The target was a 4a-hydroxytetrahydrobiopterin dehydratase from an unclassified member of the Verrucomicrobiota, and the binder was a nanobody. The site lay on a largely helical surface of the enzyme and extended onto the loop near its C-terminus. Every structure and binding effect described here came from computation rather than measurement.

Target sequence: MTTTTSSASAEATEEVPQGWTLGPGGLRRELEFKNFAQALAFVVLAGRRAEAADHHPDVDIRWNKVTLALMTHSKGRVTAADYAMARELNGIALEDAVALAPVILAPEGIPLES

Starting nanobody: QVQLQESGGGLVQAGGSLRLSCAASGTTSSILNMGWYRQAPGKEREFVATILRSGITIYADSVKGRFTISRDNAKNTVYLQMNSLKPEDTAVYYCAVLEILDRETLDLRFYWGQGTQVTVSS

The two are predicted to dock like this:
Amino acid sequence: MTTTTSSASAEATEEVPQGWTLGPGGLRRELEFKNFAQALAFVVLAGRRAEAADHHPDVDIRWNKVTLALMTHSKGRVTAADYAMARELNGIALEDAVALAPVILAPEGIPLES
Amino acid sequence: QVQLQESGGGLVQAGGSLRLSCAASGTTSSILNMGWYRQAPGKEREFVATILRSGITIYADSVKGRFTISRDNAKNTVYLQMNSLKPEDTAVYYCAVLEILDRETLDLRFYWGQGTQVTVSS
Repeated sequence: MTTTTSSASAEATEEVPQGWTLGPGGLRRELEFKNFAQALAFVVLAGRRAEAADHHPDVDIRWNKVTLALMTHSKGRVTAADYAMARELNGIALEDAVALAPVILAPEGIPLES
Repeated sequence: QVQLQESGGGLVQAGGSLRLSCAASGTTSSILNMGWYRQAPGKEREFVATILRSGITIYADSVKGRFTISRDNAKNTVYLQMNSLKPEDTAVYYCAVLEILDRETLDLRFYWGQGTQVTVSS
């Protein structure tokens, strides 16, 4: 009689943060903005958080869409650090990206009035 | 609609300080940032500093370390403390407020104050 014993490997037991999906490539989140300027402003805000934590997502910008992907590449899998960074990135107020876009992308040219 | 009232400009010697203020009234719940721009004679209006609703502050490189932006949320008032003033800081300073008009379409509108003159003599 053969008894199968599960491996004792560590697995991520954390709940997938809101807005993220877990797949073979790690944690992924896609965001859509009104335009490129807002998408880029969001990436600036995400970059600030990633630098502060010294843990960085892969970032893909396709005009008004931003895709974030998190995985611990040195380990080839999703780790607690990836879940922590995903939660940290969820702390970015999307309205801050909207507010920041006209400031950072037109520092010399100011929108006057429509 | 948002209305803005600026104050605090004037004439000061190089190395001196001034504090600008701008009070916003009206429909202020939709304000995303409040800040300051300036325009020197013969030049385009340029960004100085802004503070976002979340408290994040952004400064132009030319004023970092010398200017400090702050906000009194209870009064919907933004302040610009300008220290170590230089003659090149001479400009009309405009309070600027960014409002979101529609959260589904993300339509935005800037509101501008009438400006206050800052003159820094050498």

Residues are numbered sequentially along each chain, not by an antibody scheme. In the starting model, the nanobody's three CDR loops met a target helix bearing the acidic E95 and D96 and the nonpolar V98, A99, L100, P102 and V103. Target K34 lay at one edge, and a second helix carrying L45, R48 and R49 ran nearby. All mutations were made in the binder. Each mutant was built on, and compared with, the best design so far, called the reference.

The first mutant combined T50L and L52I in CDR2 with L106I and F110L in CDR3. The original residues had rested, respectively, on target V103, on D96, on K34 and V98, and on P102. The binder's predicted grip was loosened, and the starting design remained the reference. Binder I52 added contacts with target A99 and L100, but L50 only grazed the helix and L110 left target P102 for L112. Binder L32 and N33 also lost their hold on target A99. Individually modest substitutions had probably combined to unseat the binder from the helix.

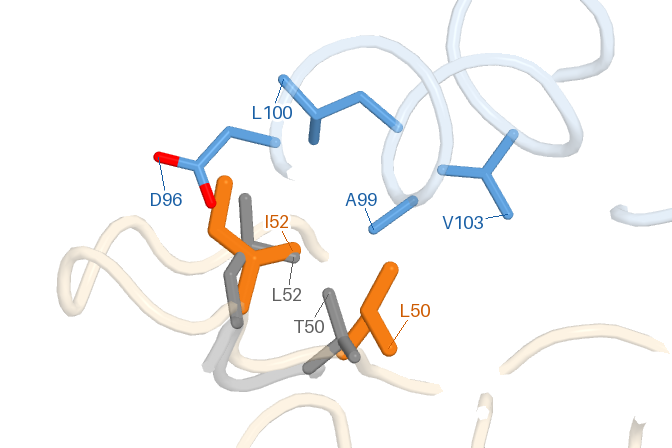
L52I and T50L beside target D96, A99, L100 and V103, with old side chains in gray, new ones in orange and target residues in blue. Only one of the repeated predictions is pictured each time, with dashes for its possible hydrogen bonds; some don't hold up in repeat predictions, and the text doesn't count them.

The next mutant carried only L98D, replacing a CDR3 leucine that lay against target A99. As a result, predicted affinity decreased sharply, and the mutation was discarded. No reliable bound structure emerged. A likely explanation is that a carboxylate pressed against a nonpolar surface must shed its water without gaining a compensating positive charge.

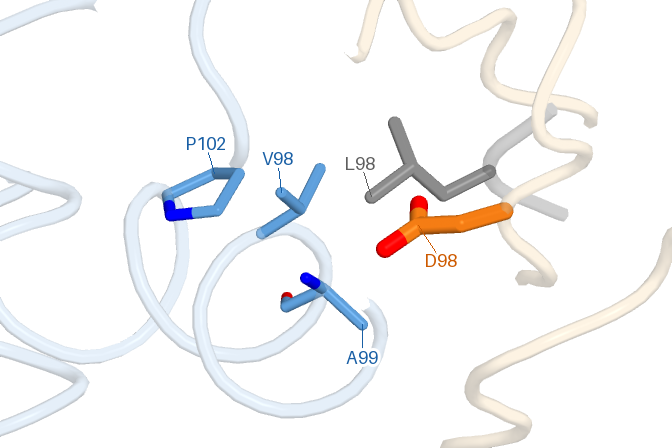
L98D with target V98, A99 and P102.

I58F in CDR2 was then paired with L106P. The isoleucine had touched target L100, and the leucine target K34 and V98. Modelled affinity rose, and this mutant became the reference. Binder F58 spread across target V44, L45, R48 and L100, bridging the two helices, while the backbone of binder T57 hydrogen-bonded to target R48. The proline made little contact, and the salt bridge to target K34 passed from binder D107 to E104. The broad aromatic ring was the more plausible source of the gain, although neither mutation was tested alone.

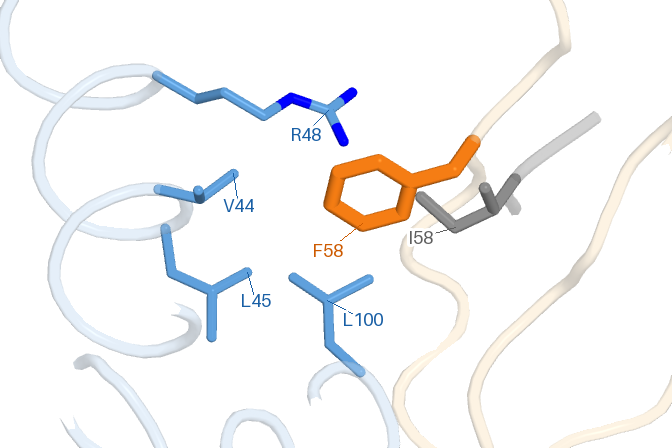
I58F with target V44, L45, R48 and L100.

The following mutant contained S54K, P106L and F110Y. The serine had hydrogen-bonded to target D96, the proline had brushed the region around target K34, and the phenylalanine had covered target P102 and I110. With these introduced, computed affinity fell steeply, so the reference stood. Binder K54 made no bond to replace the serine's, and although L106 reached target V98, Y110 kept only target I110. Binder L98 and L108 also came away from target P102, and the salt bridge from binder E104 disappeared. Exposing that target proline may have accounted for part of the loss.

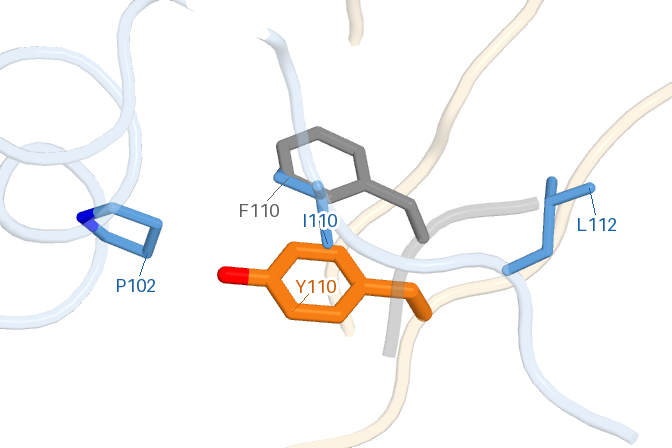
F110Y with target P102, I110 and L112.

S54K was also tried with L108T, altering the serine bonded to target D96 and a CDR3 leucine that sat on target P102. Binding was predicted to weaken greatly, and the pair was dropped. The lysine again hardly engaged the target, binder T108 merely skimmed target V98, and binder E104 lost its salt bridge. Threonine's hydroxyl probably suited this nonpolar patch poorly, but its effect could not be separated from the lysine's.

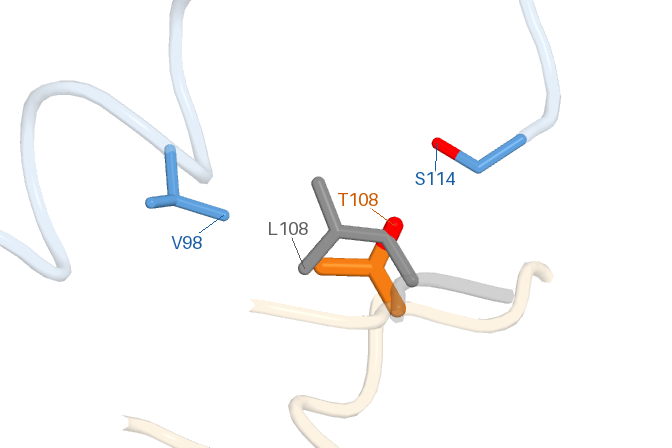
L108T with target V98 and S114, the old binder laid onto the new pose.

The binder was next altered by S30G and L98Q. The CDR1 serine had no consistent contact, whereas the leucine lay on target A99 and P102. The predicted grip was loosened severely, and neither mutation was kept. The complex could not be modelled with confidence, leaving the cause open. Glycine may have made CDR1 too flexible, or glutamine may have fitted poorly among these particular neighbours.

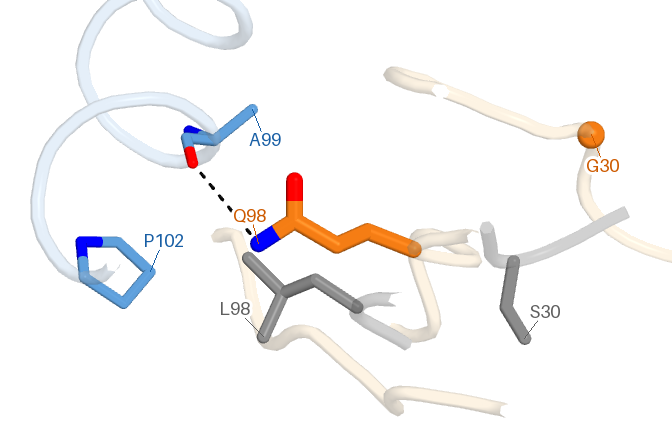
L98Q and S30G with target A99 and P102.

Another mutant joined L52I, S54R and T57L in CDR2 with F110Y. Binder L52 and S54 had both met target D96, the T57 backbone had bonded to target R48, and F110 had lain on target P102 and I110. Predicted affinity decreased greatly, leaving the reference unchanged. Binder R54 formed a salt bridge with target D96, and I52 moved onto target A99 and L100. However, L57 lost the backbone bond, Y110 kept only target P102, and binder E104 parted from target K34. One new ion pair apparently could not repay these scattered losses.

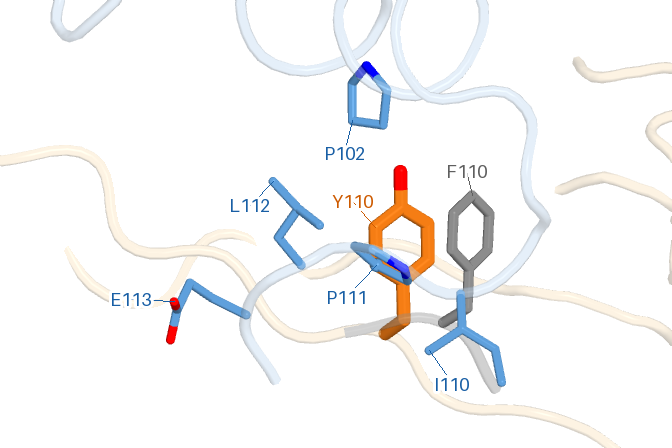
F110Y with target P102, I110, P111, L112 and E113.

R53H, L98Y, E104D and F110I were introduced together. The arginine had lightly touched target E95, the leucine had met target A99 and P102, the glutamate had paired with target K34, and the phenylalanine had covered target P102 and I110. Modelled affinity fell, and the mutant was set aside. Binder H53 and Y98 made only glancing contacts, I110 shifted to target P111, and binder N33 lost its bond to the target A99 backbone. D104 had no lasting partner, perhaps because aspartate is one methylene shorter than glutamate.

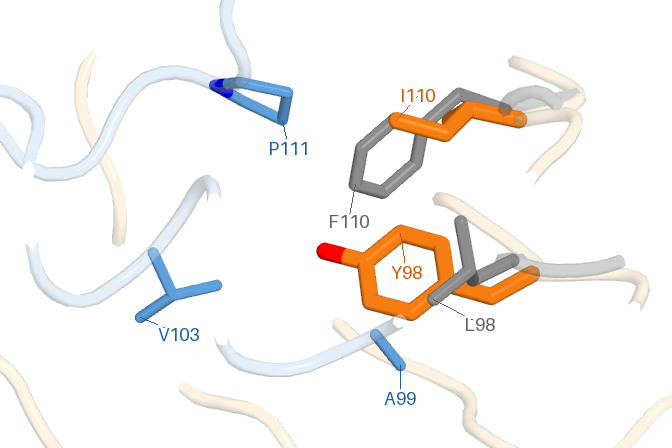
L98Y and F110I with target A99, V103 and P111, the old binder laid onto the new pose.

L32Y and F110N replaced a CDR1 leucine resting on target E95 and A99 and the phenylalanine over target P102 and I110. With both present, computed affinity fell sharply, and the reference was retained. No dependable binding geometry was found. Tyrosine may have crowded the helix, while the small, polar asparagine would have been a poor substitute for a ring lying on proline.

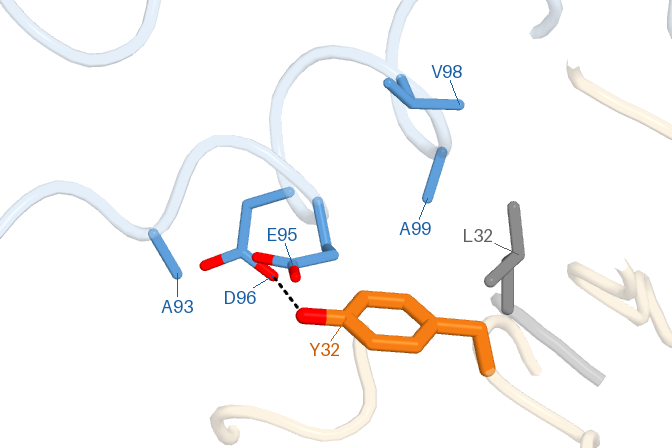
L32Y with target A93, E95, D96, V98 and A99.

The single mutation E99R reversed the charge of a CDR3 residue that made no sustained contact with the target. Binding was predicted to improve, and the mutant became the reference. The arginine made no sustained contact either, so direct interactions did not explain the gain. It may have favored a useful loop conformation or reduced long-range repulsion from the acidic target.

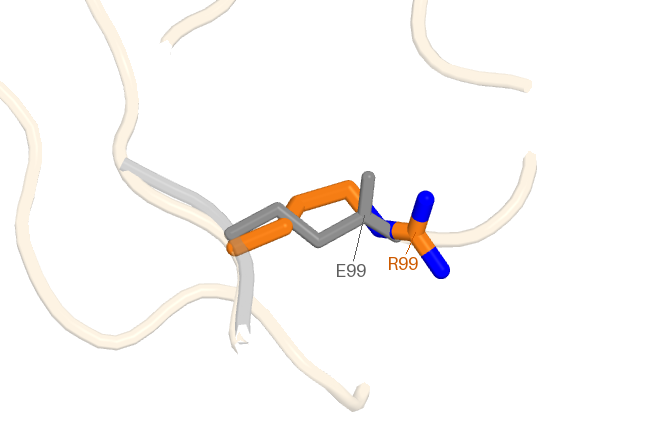
E99R, with no target residue close enough to be drawn.

CDR3 was then altered by L98Y, I100M, E104Q and R109Y. The leucine had touched target A99 and P102, the isoleucine had grazed target V98, the glutamate had paired with target K34, and the arginine had no regular partner. The predicted grip was loosened, and the mutations were not kept. Binder M100 settled on target L94, E95 and V98, but Y98 retained only target A99, and neither Q104 nor Y109 engaged the target. Binder L32 and N33 also released target A99. Those losses, including the salt bridge, seemed to outweigh the methionine's packing.

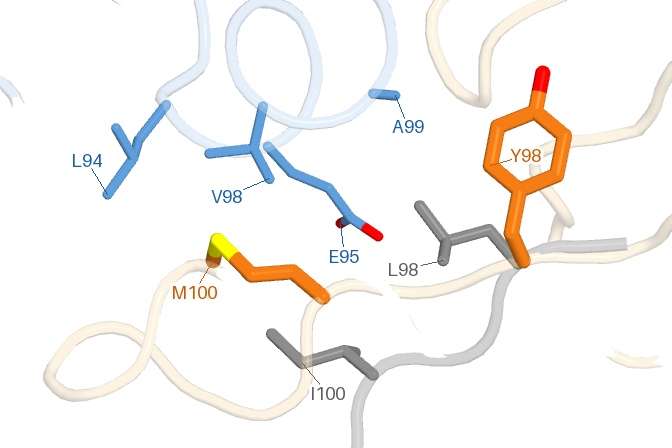
I100M and L98Y with target L94, E95, V98 and A99, the old binder laid onto the new pose.

The next mutant carried I56V, R103Y, L108D and F110H. Binder I56 had hovered near target L45, R48 and D96, and R103 had formed a salt bridge with target E95. Binder L108 had lain on target V98 and P102, and F110 on the same proline. Predicted affinity decreased drastically, so the reference stayed. The binder could not be placed reliably. Removing an ion pair while putting aspartate and histidine on a nonpolar patch offered several possible causes.

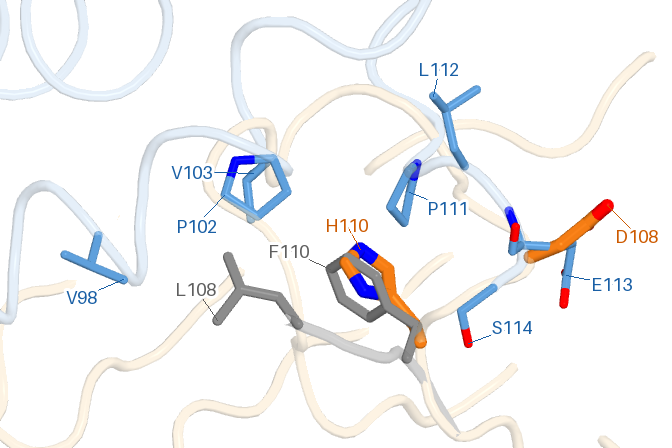
F110H and L108D with target V98, P102, V103 and P111, the mutant laid onto the earlier design's pose.

N33W and R53K changed an asparagine bonded to the backbone of target A99 and an arginine that now paired with target E95. Modelled affinity fell steeply, and both were discarded. Again the position of the binder was uncertain. Since lysine preserves the positive charge, the bulk of tryptophan so close to the helix was the likelier problem.

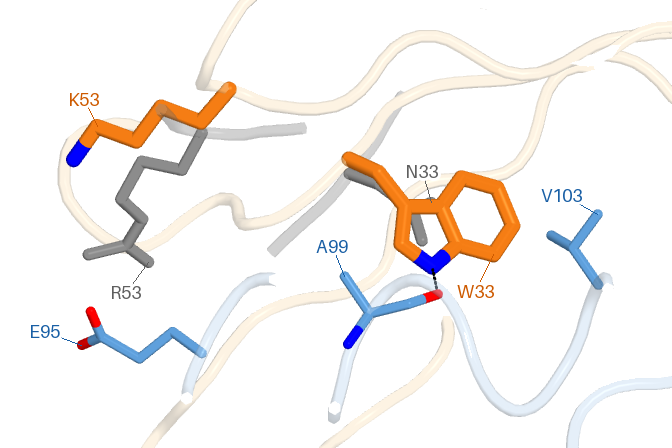
N33W and R53K with target E95, A99 and V103.

S54K, L98Q, I100L and P106L were then combined. The serine had bonded to target D96 and the leucine had lain on target A99 and P102, while the isoleucine and proline had only brushed target V98 and the K34 region, respectively. With these introduced, predicted affinity rose, giving a new reference. The binder shifted on the target, and Q98 took over the hydrogen bond from binder N33 to the target A99 backbone. Binder L100 met target E95, and L106 covered target L94, E95 and V98. Binder K54 bonded to the target G91 backbone, despite lying near the like-charged target R49. Three of these mutations had appeared in mutants predicted to bind far more weakly, so their value probably depended on their companions and the new orientation.

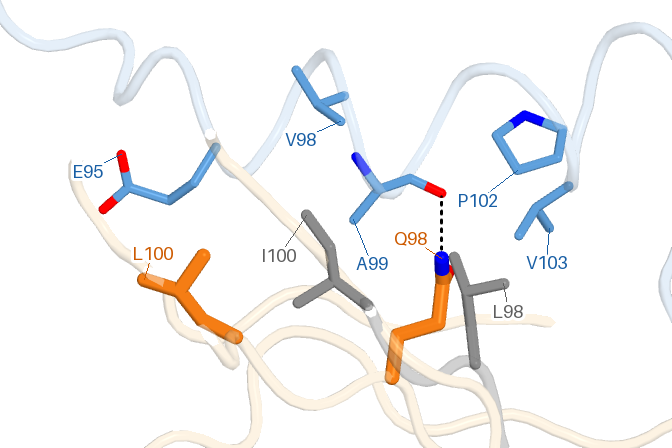
L98Q and I100L with target E95, V98, A99, P102 and V103.

L106I alone exchanged the leucine on target L94, E95 and V98 for its isomer. Binding was predicted to stay about the same, and leucine was retained. Isoleucine touched the same residues, suggesting that this spot accepted either branching pattern.

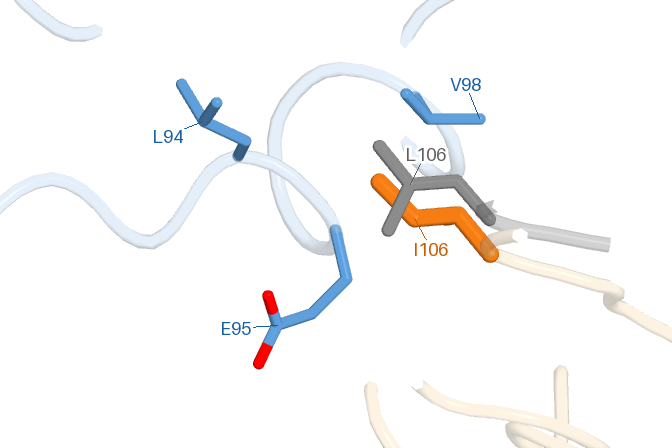
L106I with target L94, E95 and V98.

The binder was next altered by N33Q, T105V and L108W. The asparagine now only skimmed target A99 and V103, the threonine's backbone bonded to target K34, and the leucine rested on target V98 and A99. The computed grip was loosened greatly, and the reference held. Binder Q33 bonded to the target A99 backbone, and W108 reached from target V98 to the terminal L112, E113 and S114. However, the binder moved, V105 lost the bond to target K34, and binder T57 lost its bond to target R48. The large indole may have gained its contacts by levering the rest of the interface out of place.

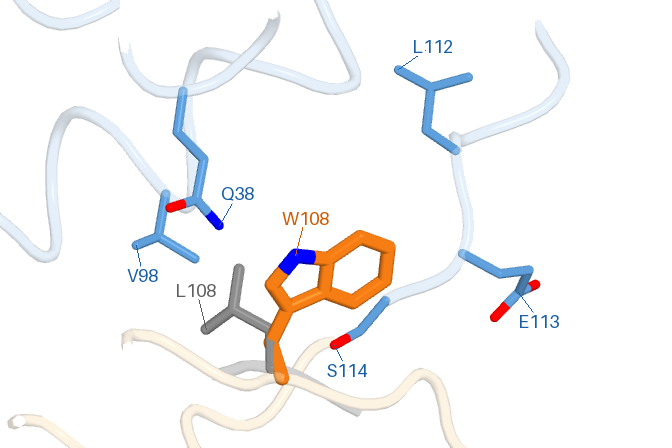
L108W with target Q38, V98, L112, E113 and S114, the old binder laid onto the new pose.

Another mutant brought together N33P, I56D and L108V. The asparagine had lain loosely by target A99 and V103, the isoleucine against target R48, and the leucine on target V98 and A99. Predicted affinity increased, and this mutant became the reference. The binder shifted again, and D56 formed salt bridges with both target R48 and R49, which probably offset its proximity to the acidic target D96. Binder P33 fitted against target E95 and A99, V108 stayed on target V98, and framework residue F47 gained a backbone-to-backbone hydrogen bond with target P107. Charge pairing and compact side chains may both have contributed.

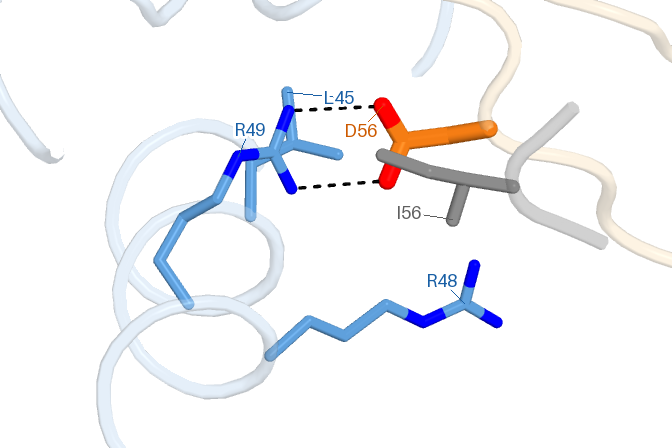
I56D with target L45, R48 and R49.

D56Q and V108Y replaced the aspartate paired with target R48 and R49 and the valine on target V98. Modelled affinity fell sharply, and the reference was kept. Neutral Q56 scarcely touched the arginines, Y108 reached nothing beyond target V98, and binder F47 lost its backbone bond. The result supported a role for negative charge at position 56, although the tyrosine's bulk could also have been responsible.

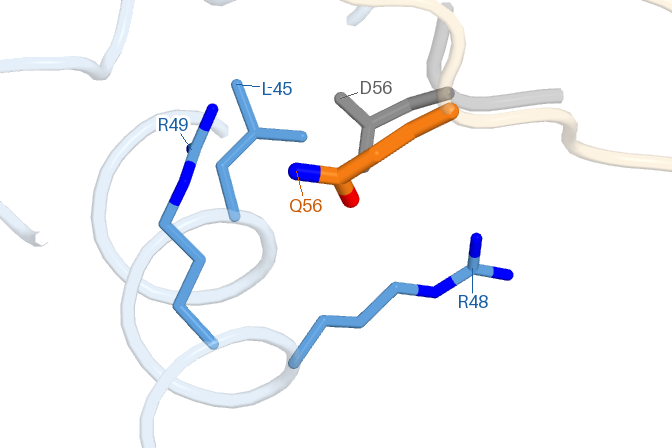
D56Q with target L45, R48 and R49.

The best design overall was therefore the mutant that introduced N33P, I56D and L108V. It also inherited S54K, I58F, L98Q, E99R and I100L, with position 106 restored to leucine. Its interface was modelled with confidence, and it was predicted to bind far better than the starting nanobody.

Final nanobody: QVQLQESGGGLVQAGGSLRLSCAASGTTSSILPMGWYRQAPGKEREFVATILRKGDTFYADSVKGRFTISRDNAKNTVYLQMNSLKPEDTAVYYCAVQRLLDRETLDVRFYWGQGTQVTVSS

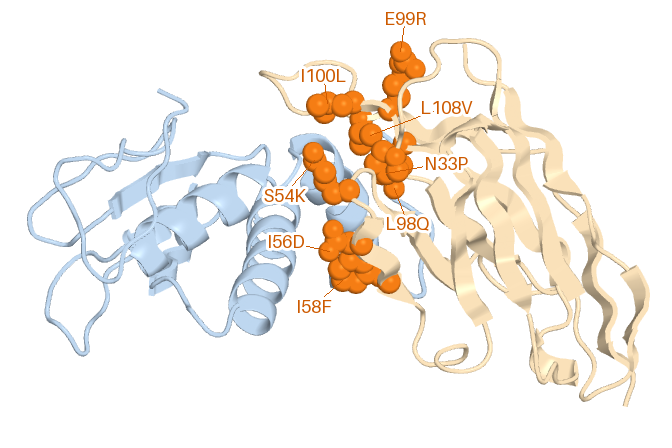
The whole final complex, with the target in pale blue, the binder in pale orange and the side chains that differ from the start as orange spheres.

For this target, the predictions favored a binder that spanned both helices and matched their opposite charges. On the basic helix, they favored an aromatic ring at binder position 58 over target V44, L45 and R48, and an aspartate at 56 facing target R48 and R49. On the acidic helix, binder R53 and R103 paired with target E95, while binder D107 met target K34 at the edge. The nonpolar surface suited aliphatic residues at binder positions 100 and 106 near target L94, a compact one at 108 on target V98, and phenylalanine at 110 on target P102. Around target A99, proline at binder position 33 and glutamine at 98 worked in the final arrangement. Arginine was preferred to glutamate at binder position 99, even without direct contact.

The predictions disfavored aspartate at binder position 98, and mutants with tyrosine there, tryptophan at 33, a polar or aromatic residue at 108, or any tested replacement of F110. Apart from the aspartate, these were all tested alongside other mutations, so they are cautions rather than isolated effects.